Researcher: The target is an Abi-like protein from Bacillales, possibly just one domain of it: MDEIIAKSFEDDQKRVTEALIEELILFLAPYFKSNEEAEEFIKICEEHPNPTPKRVLHQIYRHISLSDEMAYLKTGSVKDSLQVFFWIVTIEAIFKAETPYSKLKKSEIVRNFFKDYINEADQKLLIRSISRCDKPFEKTTINTVADMFNTVRNMVAHEGIYWFFTFPEKEGNDQIGLIPKEKTSFLSIYTMGEENFSIYTVSITKEIVRDIIIKGSLNFLGKVLEDYKDN

The starting design is an 85-residue minibinder: SEEARAVQEGLKALAQFMRRKISKMQDEETRRALRRAVDDFLRVIDGNGGNLSIDEQQKIWDEFMEIVQKTLRQMMRKMKRAGLI

Predicted complex (target, then binder):
Amino acid sequence: MDEIIAKSFEDDQKRVTEALIEELILFLAPYFKSNEEAEEFIKICEEHPNPTPKRVLHQIYRHISLSDEMAYLKTGSVKDSLQVFFWIVTIEAIFKAETPYSKLKKSEIVRNFFKDYINEADQKLLIRSISRCDKPFEKTTINTVADMFNTVRNMVAHEGIYWFFTFPEKEGNDQIGLIPKEKTSFLSIYTMGEENFSIYTVSITKEIVRDIIIKGSLNFLGKVLEDYKDN
Amino acid sequence: SEEARAVQEGLKALAQFMRRKISKMQDEETRRALRRAVDDFLRVIDGNGGNLSIDEQQKIWDEFMEIVQKTLRQMMRKMKRAGLI
């Protein structure tokens, strides 16, 4: 009896593991030169003697997939803030999986991700696509961008407010804030302190930002693999 | 100067963009107040014959934003009293 139950459990675990690997290949394929390179990368993480690479990989897949599913909710409201929320949760989760005892604030974690793990070309694209329209003379930096996304996350998490923000459906022009186009989104973000609203223009699409977040997360995971390669 | 004129056209375009987004707001009192603030800004930025320095334009924009911020804070207090947030 116990032998039959143990064998059935093992067969179910093998089936679930194989299905998950196939899902990971489909998820990662756009970010590698081939499905074979994606599969090799997944196997390195899955078979690693240290559990952290596997944990980070699964956190990326799990939370980005949850973000993607938000688009299909049956509410009449726009779901872009919910999708951003899970992108920021992804960032928090992978940092926590790698450094569980870190005392960094969530805002510092988000700033460090955008600065250290998003490549230079993508940082420049974000910087020229997002600006403070309440402060149009201030230079947009990568911290400005990180702070905007973290503020959206905080509105969802602490205020339960998720319907104020949308991305444009198509890319706008590089010149944001001074010569806005119809394809530019307007974001007003308030704080609980009732001080000032931060007002942004956003001309980058949700799909491009999603890809930037995934690529940055994979760069983070690549760093984790490099740090543990001698274990 | 040519640079100051380009900044002026940029700020006008941004204000006109804000006016289009404001028109979609649900709260009528806030919508009217913000629309008035935008229209007043556009009148001031053009009303001096377009001969404003960049520093003068920044000051006018900052004054406009103070009104926008006050209006948005009033909207938030109204929504809190109504139990909407």

Where does it sit?

Modeller: Its first and third helices meet a patch of target strands and loops, including Cys133, Asp134, Pro136, Phe137, Pro180 and Phe197. All the structures and binding changes here are computed, not observed. Each variant alters the binder and is compared with the reference, the best design so far.

Researcher: Is Ile22Leu with Thr30Leu and Gln58Glu deleterious to binding?

Modeller: No, it is predicted to be advantageous, and becomes the reference. On helix 1, Leu22 reaches target Phe186, where isoleucine made no lasting contact. Leu30 on helix 2 stays off the target, while helix 3 position 58 remains against target Phe137. Binder Ile54 joins it there, and binder Trp61 gains a hydrogen bond to the target's Asp134 backbone. No single substitution can take the credit.

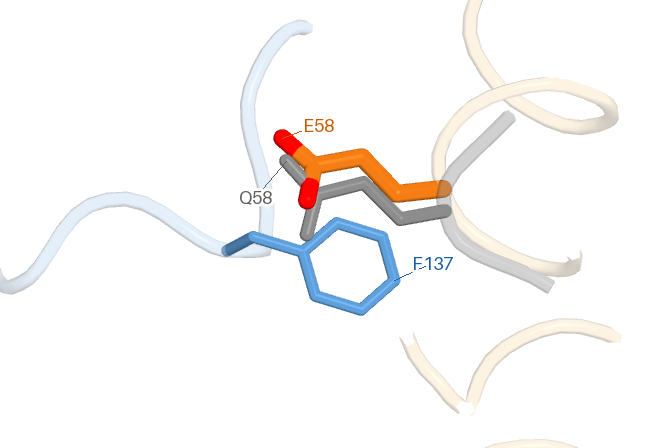
Gln58Glu beside target Phe137, with the old side chain gray, the new one orange and target residues blue. In every panel, a dashed line is a polar contact in that particular model; the text follows the consensus of the predictions, so the two can differ.

Researcher: How would you rate Gln26Lys, Glu58Gln and Gln69Asn for affinity?

Modeller: Negative, by the prediction. Loop position 26 has no stable contact either way, and Gln58 still touches target Phe137. On helix 3, the shorter Asn69 keeps the hydrogen bond to the target's Phe197 backbone but loses Asn196. Binder Met18 and Lys21 also leave target Phe186.

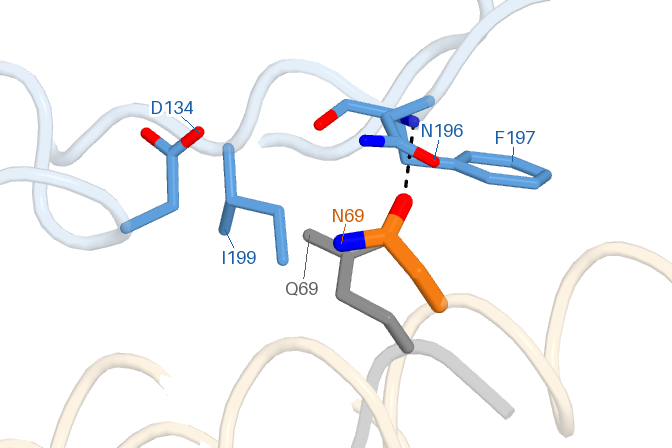
Gln69Asn with target Asp134, Asn196, Phe197 and Ile199.

Researcher: Do Ala13Trp, Glu58Phe and Met65His leave affinity intact?

Modeller: No, predicted affinity drops sharply, and the variant cannot be placed reliably. In the reference, Ala13 on helix 1 touches target Ile179, Glu58 meets Phe137, and Met65 on helix 3 lies against Asp134. Rigid rings may crowd these positions, but there is no pose to confirm it.

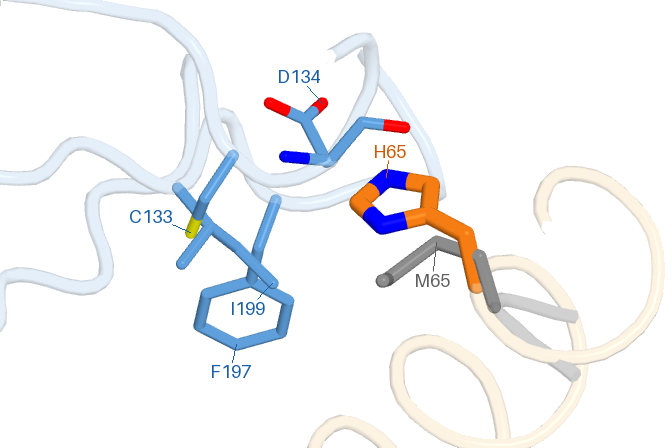
Met65His laid onto the reference pose, near target Cys133, Asp134 and Phe197.

Researcher: Are Gly10Ile, Arg73Trp and Lys80Tyr harmful together?

Modeller: Yes, they are modelled as deleterious. On helix 3, Trp73 lies against target Glu195 and Phe197 but lacks arginine's hydrogen bond to Asn196, a plausible cost. Gly10 on helix 1 grazed target Leu178 and Ile179, and Lys80 on helix 3 grazed Tyr190; neither replacement holds a contact. Binder Ile54 also leaves target Phe137.

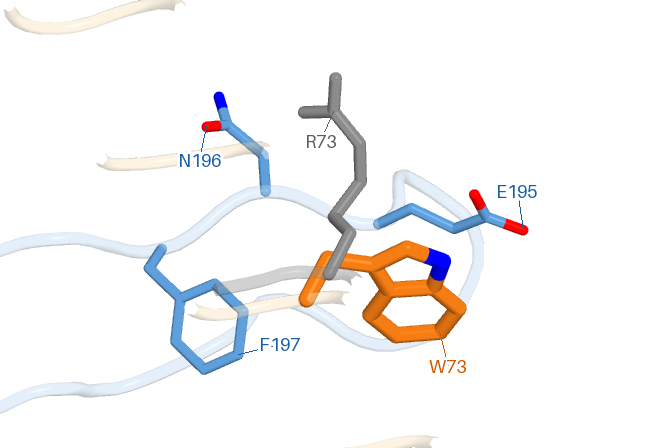
Arg73Trp with target Glu195, Asn196 and Phe197.

Researcher: Is Leu11Ile with Lys21Gln positive, negative or null?

Modeller: Positive, most likely, so this is the new reference. Both lie on helix 1. Ile11 keeps target Phe137 but gives up Pro136 and Leu178, and Gln21 touches Phe186 as lysine did. Meanwhile, binder Gln57 and Trp61 reach target Phe137, and binder Met18 moves from Phe186 to Cys133. Fuller enclosure of the Phe137 ring may explain the gain.

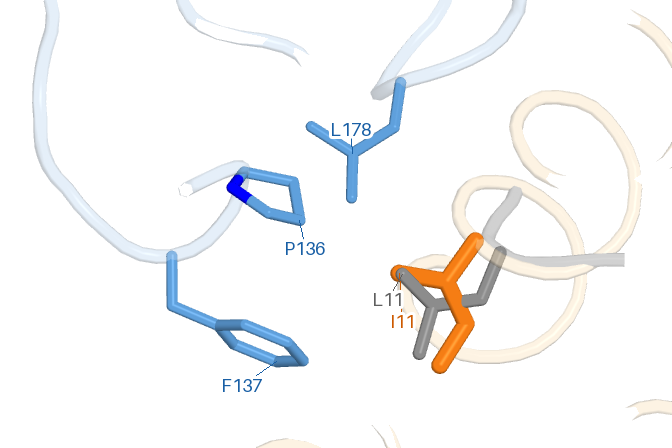
Leu11Ile with target Pro136, Phe137 and Leu178.

Researcher: Does affinity survive Ala13Val, Leu22Phe and Glu58Leu?

Modeller: No, computed affinity falls. Val13 loses alanine's contact with target Ile179. Phe22 still meets target Phe186, and Leu58 still meets Phe137, but binder Gln57 and Trp61 come away from that ring. Larger or greasier side chains seem to add nothing in this combination.

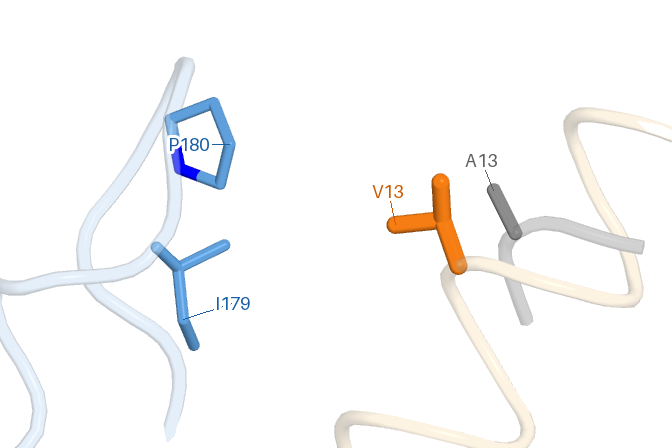
Ala13Val near target Ile179 and Pro180.

Researcher: Would Glu9Arg, Gln21Arg and Gly49Asp hurt binding?

Modeller: Yes, the prediction is unfavorable. Arg21 trades contact with target Phe186 for a hydrogen bond to the Ser185 backbone. On helix 1, Arg9 only brushes target Ile179, which glutamate did not hold, and loop position 49 stays clear. The contacts don't readily explain the loss, though replacing glycine can strain a turn.

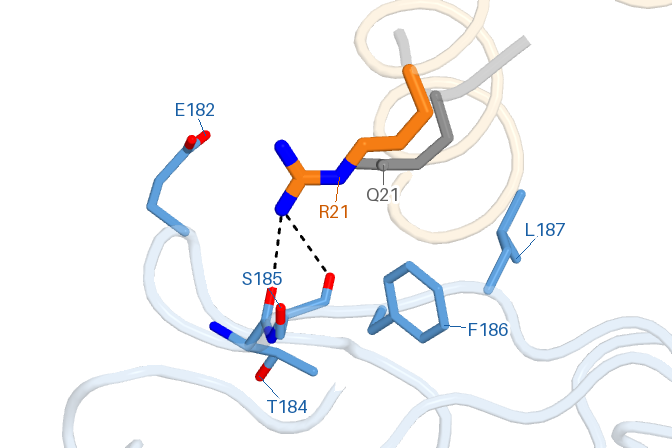
Gln21Arg near target Glu182, Ser185, Phe186 and Leu187.

Researcher: What is your rating for Val38Leu, Met65Ile and Lys80Arg?

Modeller: Positive, in the model, and all are carried into the reference. Ile65 rests on target Asp134 as methionine did, while position 38 on helix 2 and position 80 make no regular contact. The differences appear along helix 1: Arg20 forms a salt bridge with target Glu182, Ile11 reaches Leu178, and Phe17 shifts from Thr184 and Phe186 toward Glu182. Binder Gln21 also leaves Phe186. The substitutions may act indirectly, by adjusting how the helices sit.

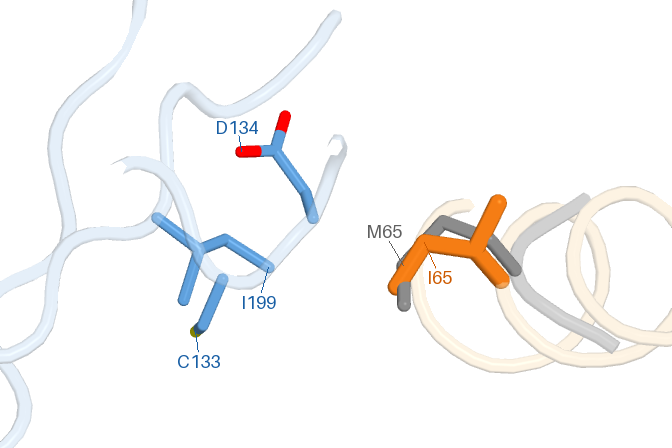
Met65Ile with target Cys133, Asp134 and Ile199.

Researcher: Is affinity preserved with Ile54Leu, Gln57Asp and Glu58Gln?

Modeller: No, it is expected to fall steeply, and no dependable pose emerges. These helix 3 positions all border target Phe137 in the reference, Gln57 only faintly. Changing shape and charge together may spoil the ring's seat.

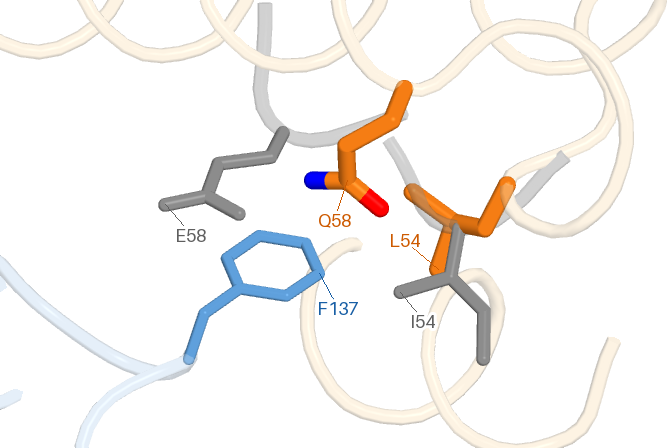
Glu58Gln and Ile54Leu laid onto the reference pose, beside target Phe137.

Researcher: Are Ile11Gln, Phe17Lys and Glu58Tyr deleterious?

Modeller: Yes, severely so in the prediction, with no trustworthy placement. In the reference, Ile11 touches target Phe137 and Leu178, Glu58 touches Phe137, and Phe17 spreads over Pro180, Glu182, Ser185 and Leu187. Polar replacements at 11 and 17 probably remove hydrophobic packing, though the tyrosine could contribute too.

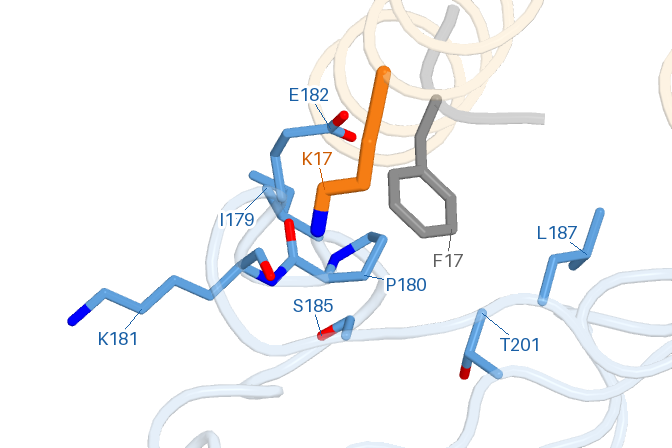
Phe17Lys laid onto the reference pose, near target Pro180, Glu182, Ser185 and Leu187.

Researcher: How do Gln57Met and Gln69Thr rate?

Modeller: Strongly negative, as modelled. Met57 skims target Phe137 just as glutamine did. Thr69 still touches target Phe197 but loses the backbone hydrogen bond and the contact with Asn196, perhaps for lack of reach. Binder Arg73 moves its hydrogen bond from target Asn196 to the Glu194 backbone, and binder Met76 leaves Phe197.

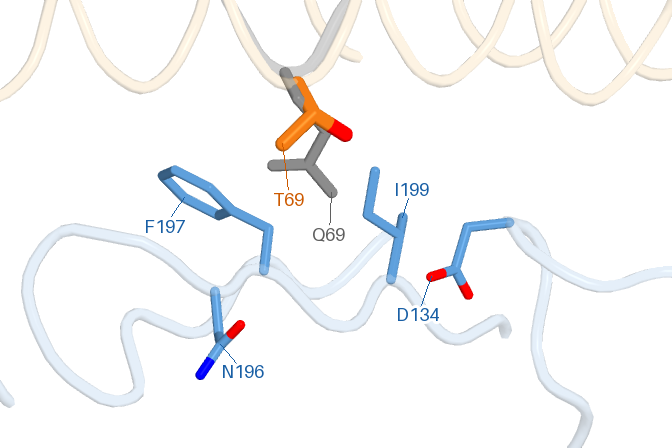
Gln69Thr with target Asp134, Asn196, Phe197 and Ile199.

Researcher: Do Gly10Asn, Leu22Val and Val68Thr keep affinity intact?

Modeller: No, a large drop is predicted, and the pose becomes uncertain. Leu22 lies against target Leu187 and Ile189 in the reference, which the shorter valine may not reach. Gly10 sits just beside target Leu178 and Ile179. Val68 on helix 3 holds no target contact, so threonine might instead disturb the binder's own fold.

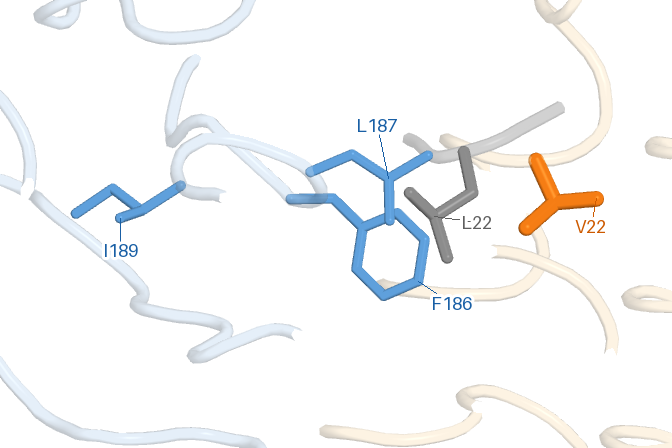
Leu22Val laid onto the reference pose, near target Phe186, Leu187 and Ile189.

Researcher: Is the combination of Ile54Trp, Glu58Phe and Met76Ser damaging?

Modeller: Yes, heavily, according to the model, which finds no convincing pose. Ile54 and Glu58 flanked target Phe137, where added rings may not fit. Further along helix 3, Met76 covered target Phe197, and small, polar serine is unlikely to do the same.

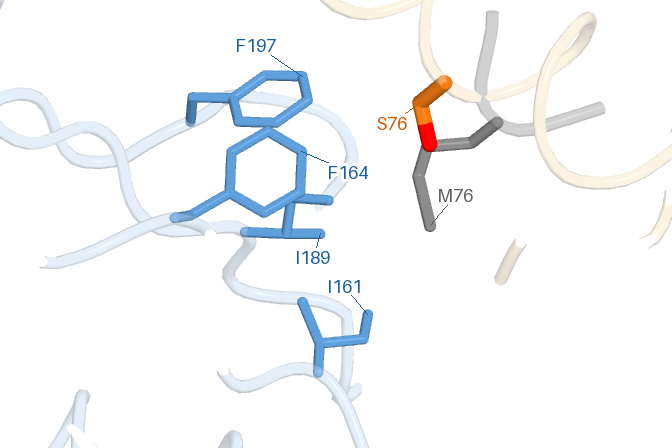
Met76Ser laid onto the reference pose, near target Phe164, Ile189 and Phe197.

Researcher: How would you rate Glu58Gln and Gln69Asn on their own?

Modeller: Very negative, by the prediction. Gln58 stays against target Phe137. Asn69 keeps Asn196 and the backbone hydrogen bond, but no longer packs against the target's Phe197. Helix 1 also shifts toward target Phe186, with Ala13 leaving Ile179 and Phe17 leaving Pro180 and Glu182. This pair fared poorly earlier too, suggesting that keeping the hydrogen bond is not enough, although either substitution could be responsible.

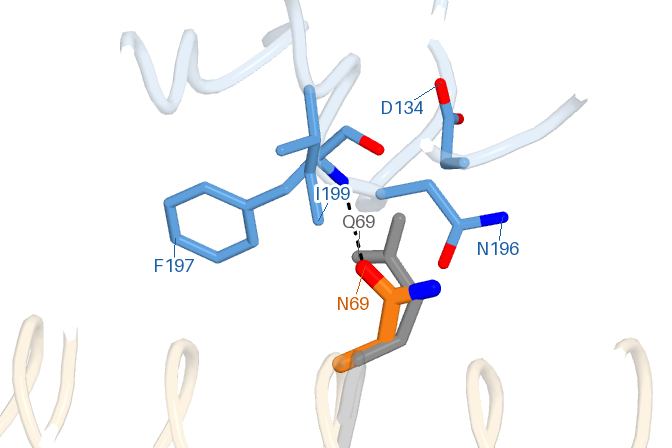
Gln69Asn with target Asp134, Asn196, Phe197 and Ile199.

Researcher: Does affinity hold with Phe17Leu, Leu72Val and Leu84Tyr?

Modeller: No, predicted affinity is far lower. Leu17 gives up phenylalanine's broad contact from target Pro180 to Leu187 and merely grazes Thr184 and Thr201. The salt bridge from binder Arg20 disappears, and binder Leu22 leaves target Leu187. Val72 on helix 3 still touches target Phe197, and loop position 84 remains uninvolved, so the missing ring is the likeliest cause.

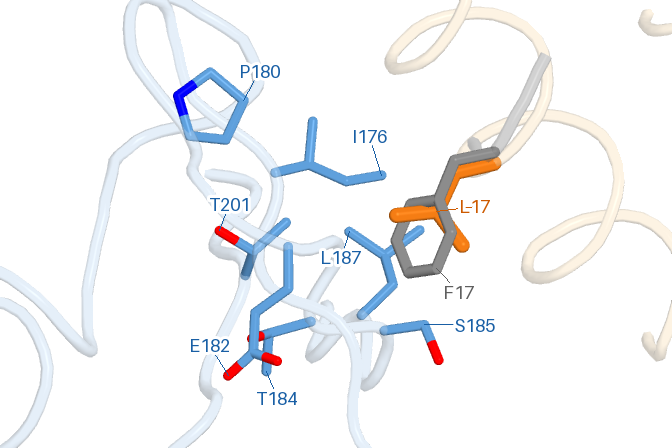
Phe17Leu near target Pro180, Glu182, Thr184, Leu187 and Thr201.

Researcher: Which design is best overall?

Modeller: The one combining Leu11Ile, Lys21Gln, Ile22Leu, Thr30Leu, Val38Leu, Gln58Glu, Met65Ile and Lys80Arg. It is predicted to bind far better than the start, with a confidently modelled interface.

Its sequence is: SEEARAVQEGIKALAQFMRRQLSKMQDEELRRALRRALDDFLRVIDGNGGNLSIDEQEKIWDEFIEIVQKTLRQMMRKMRRAGLI

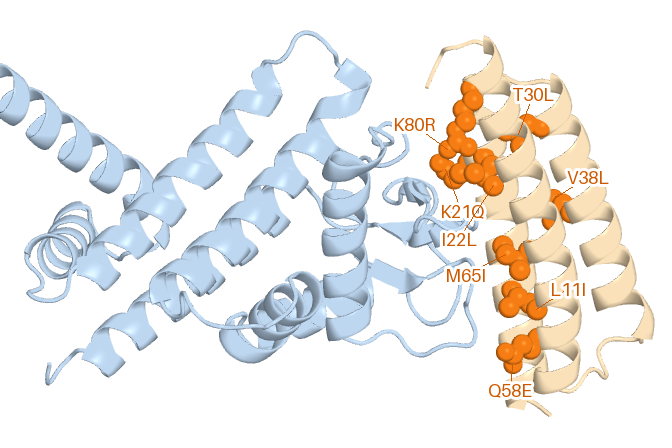
The final complex, with the target pale blue, the binder pale orange and side chains that differ from the start as orange spheres.

Researcher: What does this target want from a binder?

Modeller: The predictions favor enclosing target Phe137 with binder Val7, Ile11, Ile54, Glu58 and Trp61, whose hydrogen bond to the Asp134 backbone ties down the same loop. Along helix 1, they favor small residues at 10 and 13, an aromatic ring at 17 over target Pro180 and Leu187, Arg20 paired with target Glu182, and leucine at 22 against target Leu187 and Ile189.

On helix 3, they favor isoleucine at 65 beside target Asp134, and hydrophobic Leu72 and Met76 over target Phe197. Long polar side chains complete that edge, with Gln69 bonding to the target's Phe197 backbone and Arg73 to Asn196.

They discourage shortening 69, replacing Glu58, adding bulky rings around target Phe137, and putting small or polar residues at the hydrophobic contacts. Since substitutions always came in groups, each preference at a single position remains an inference.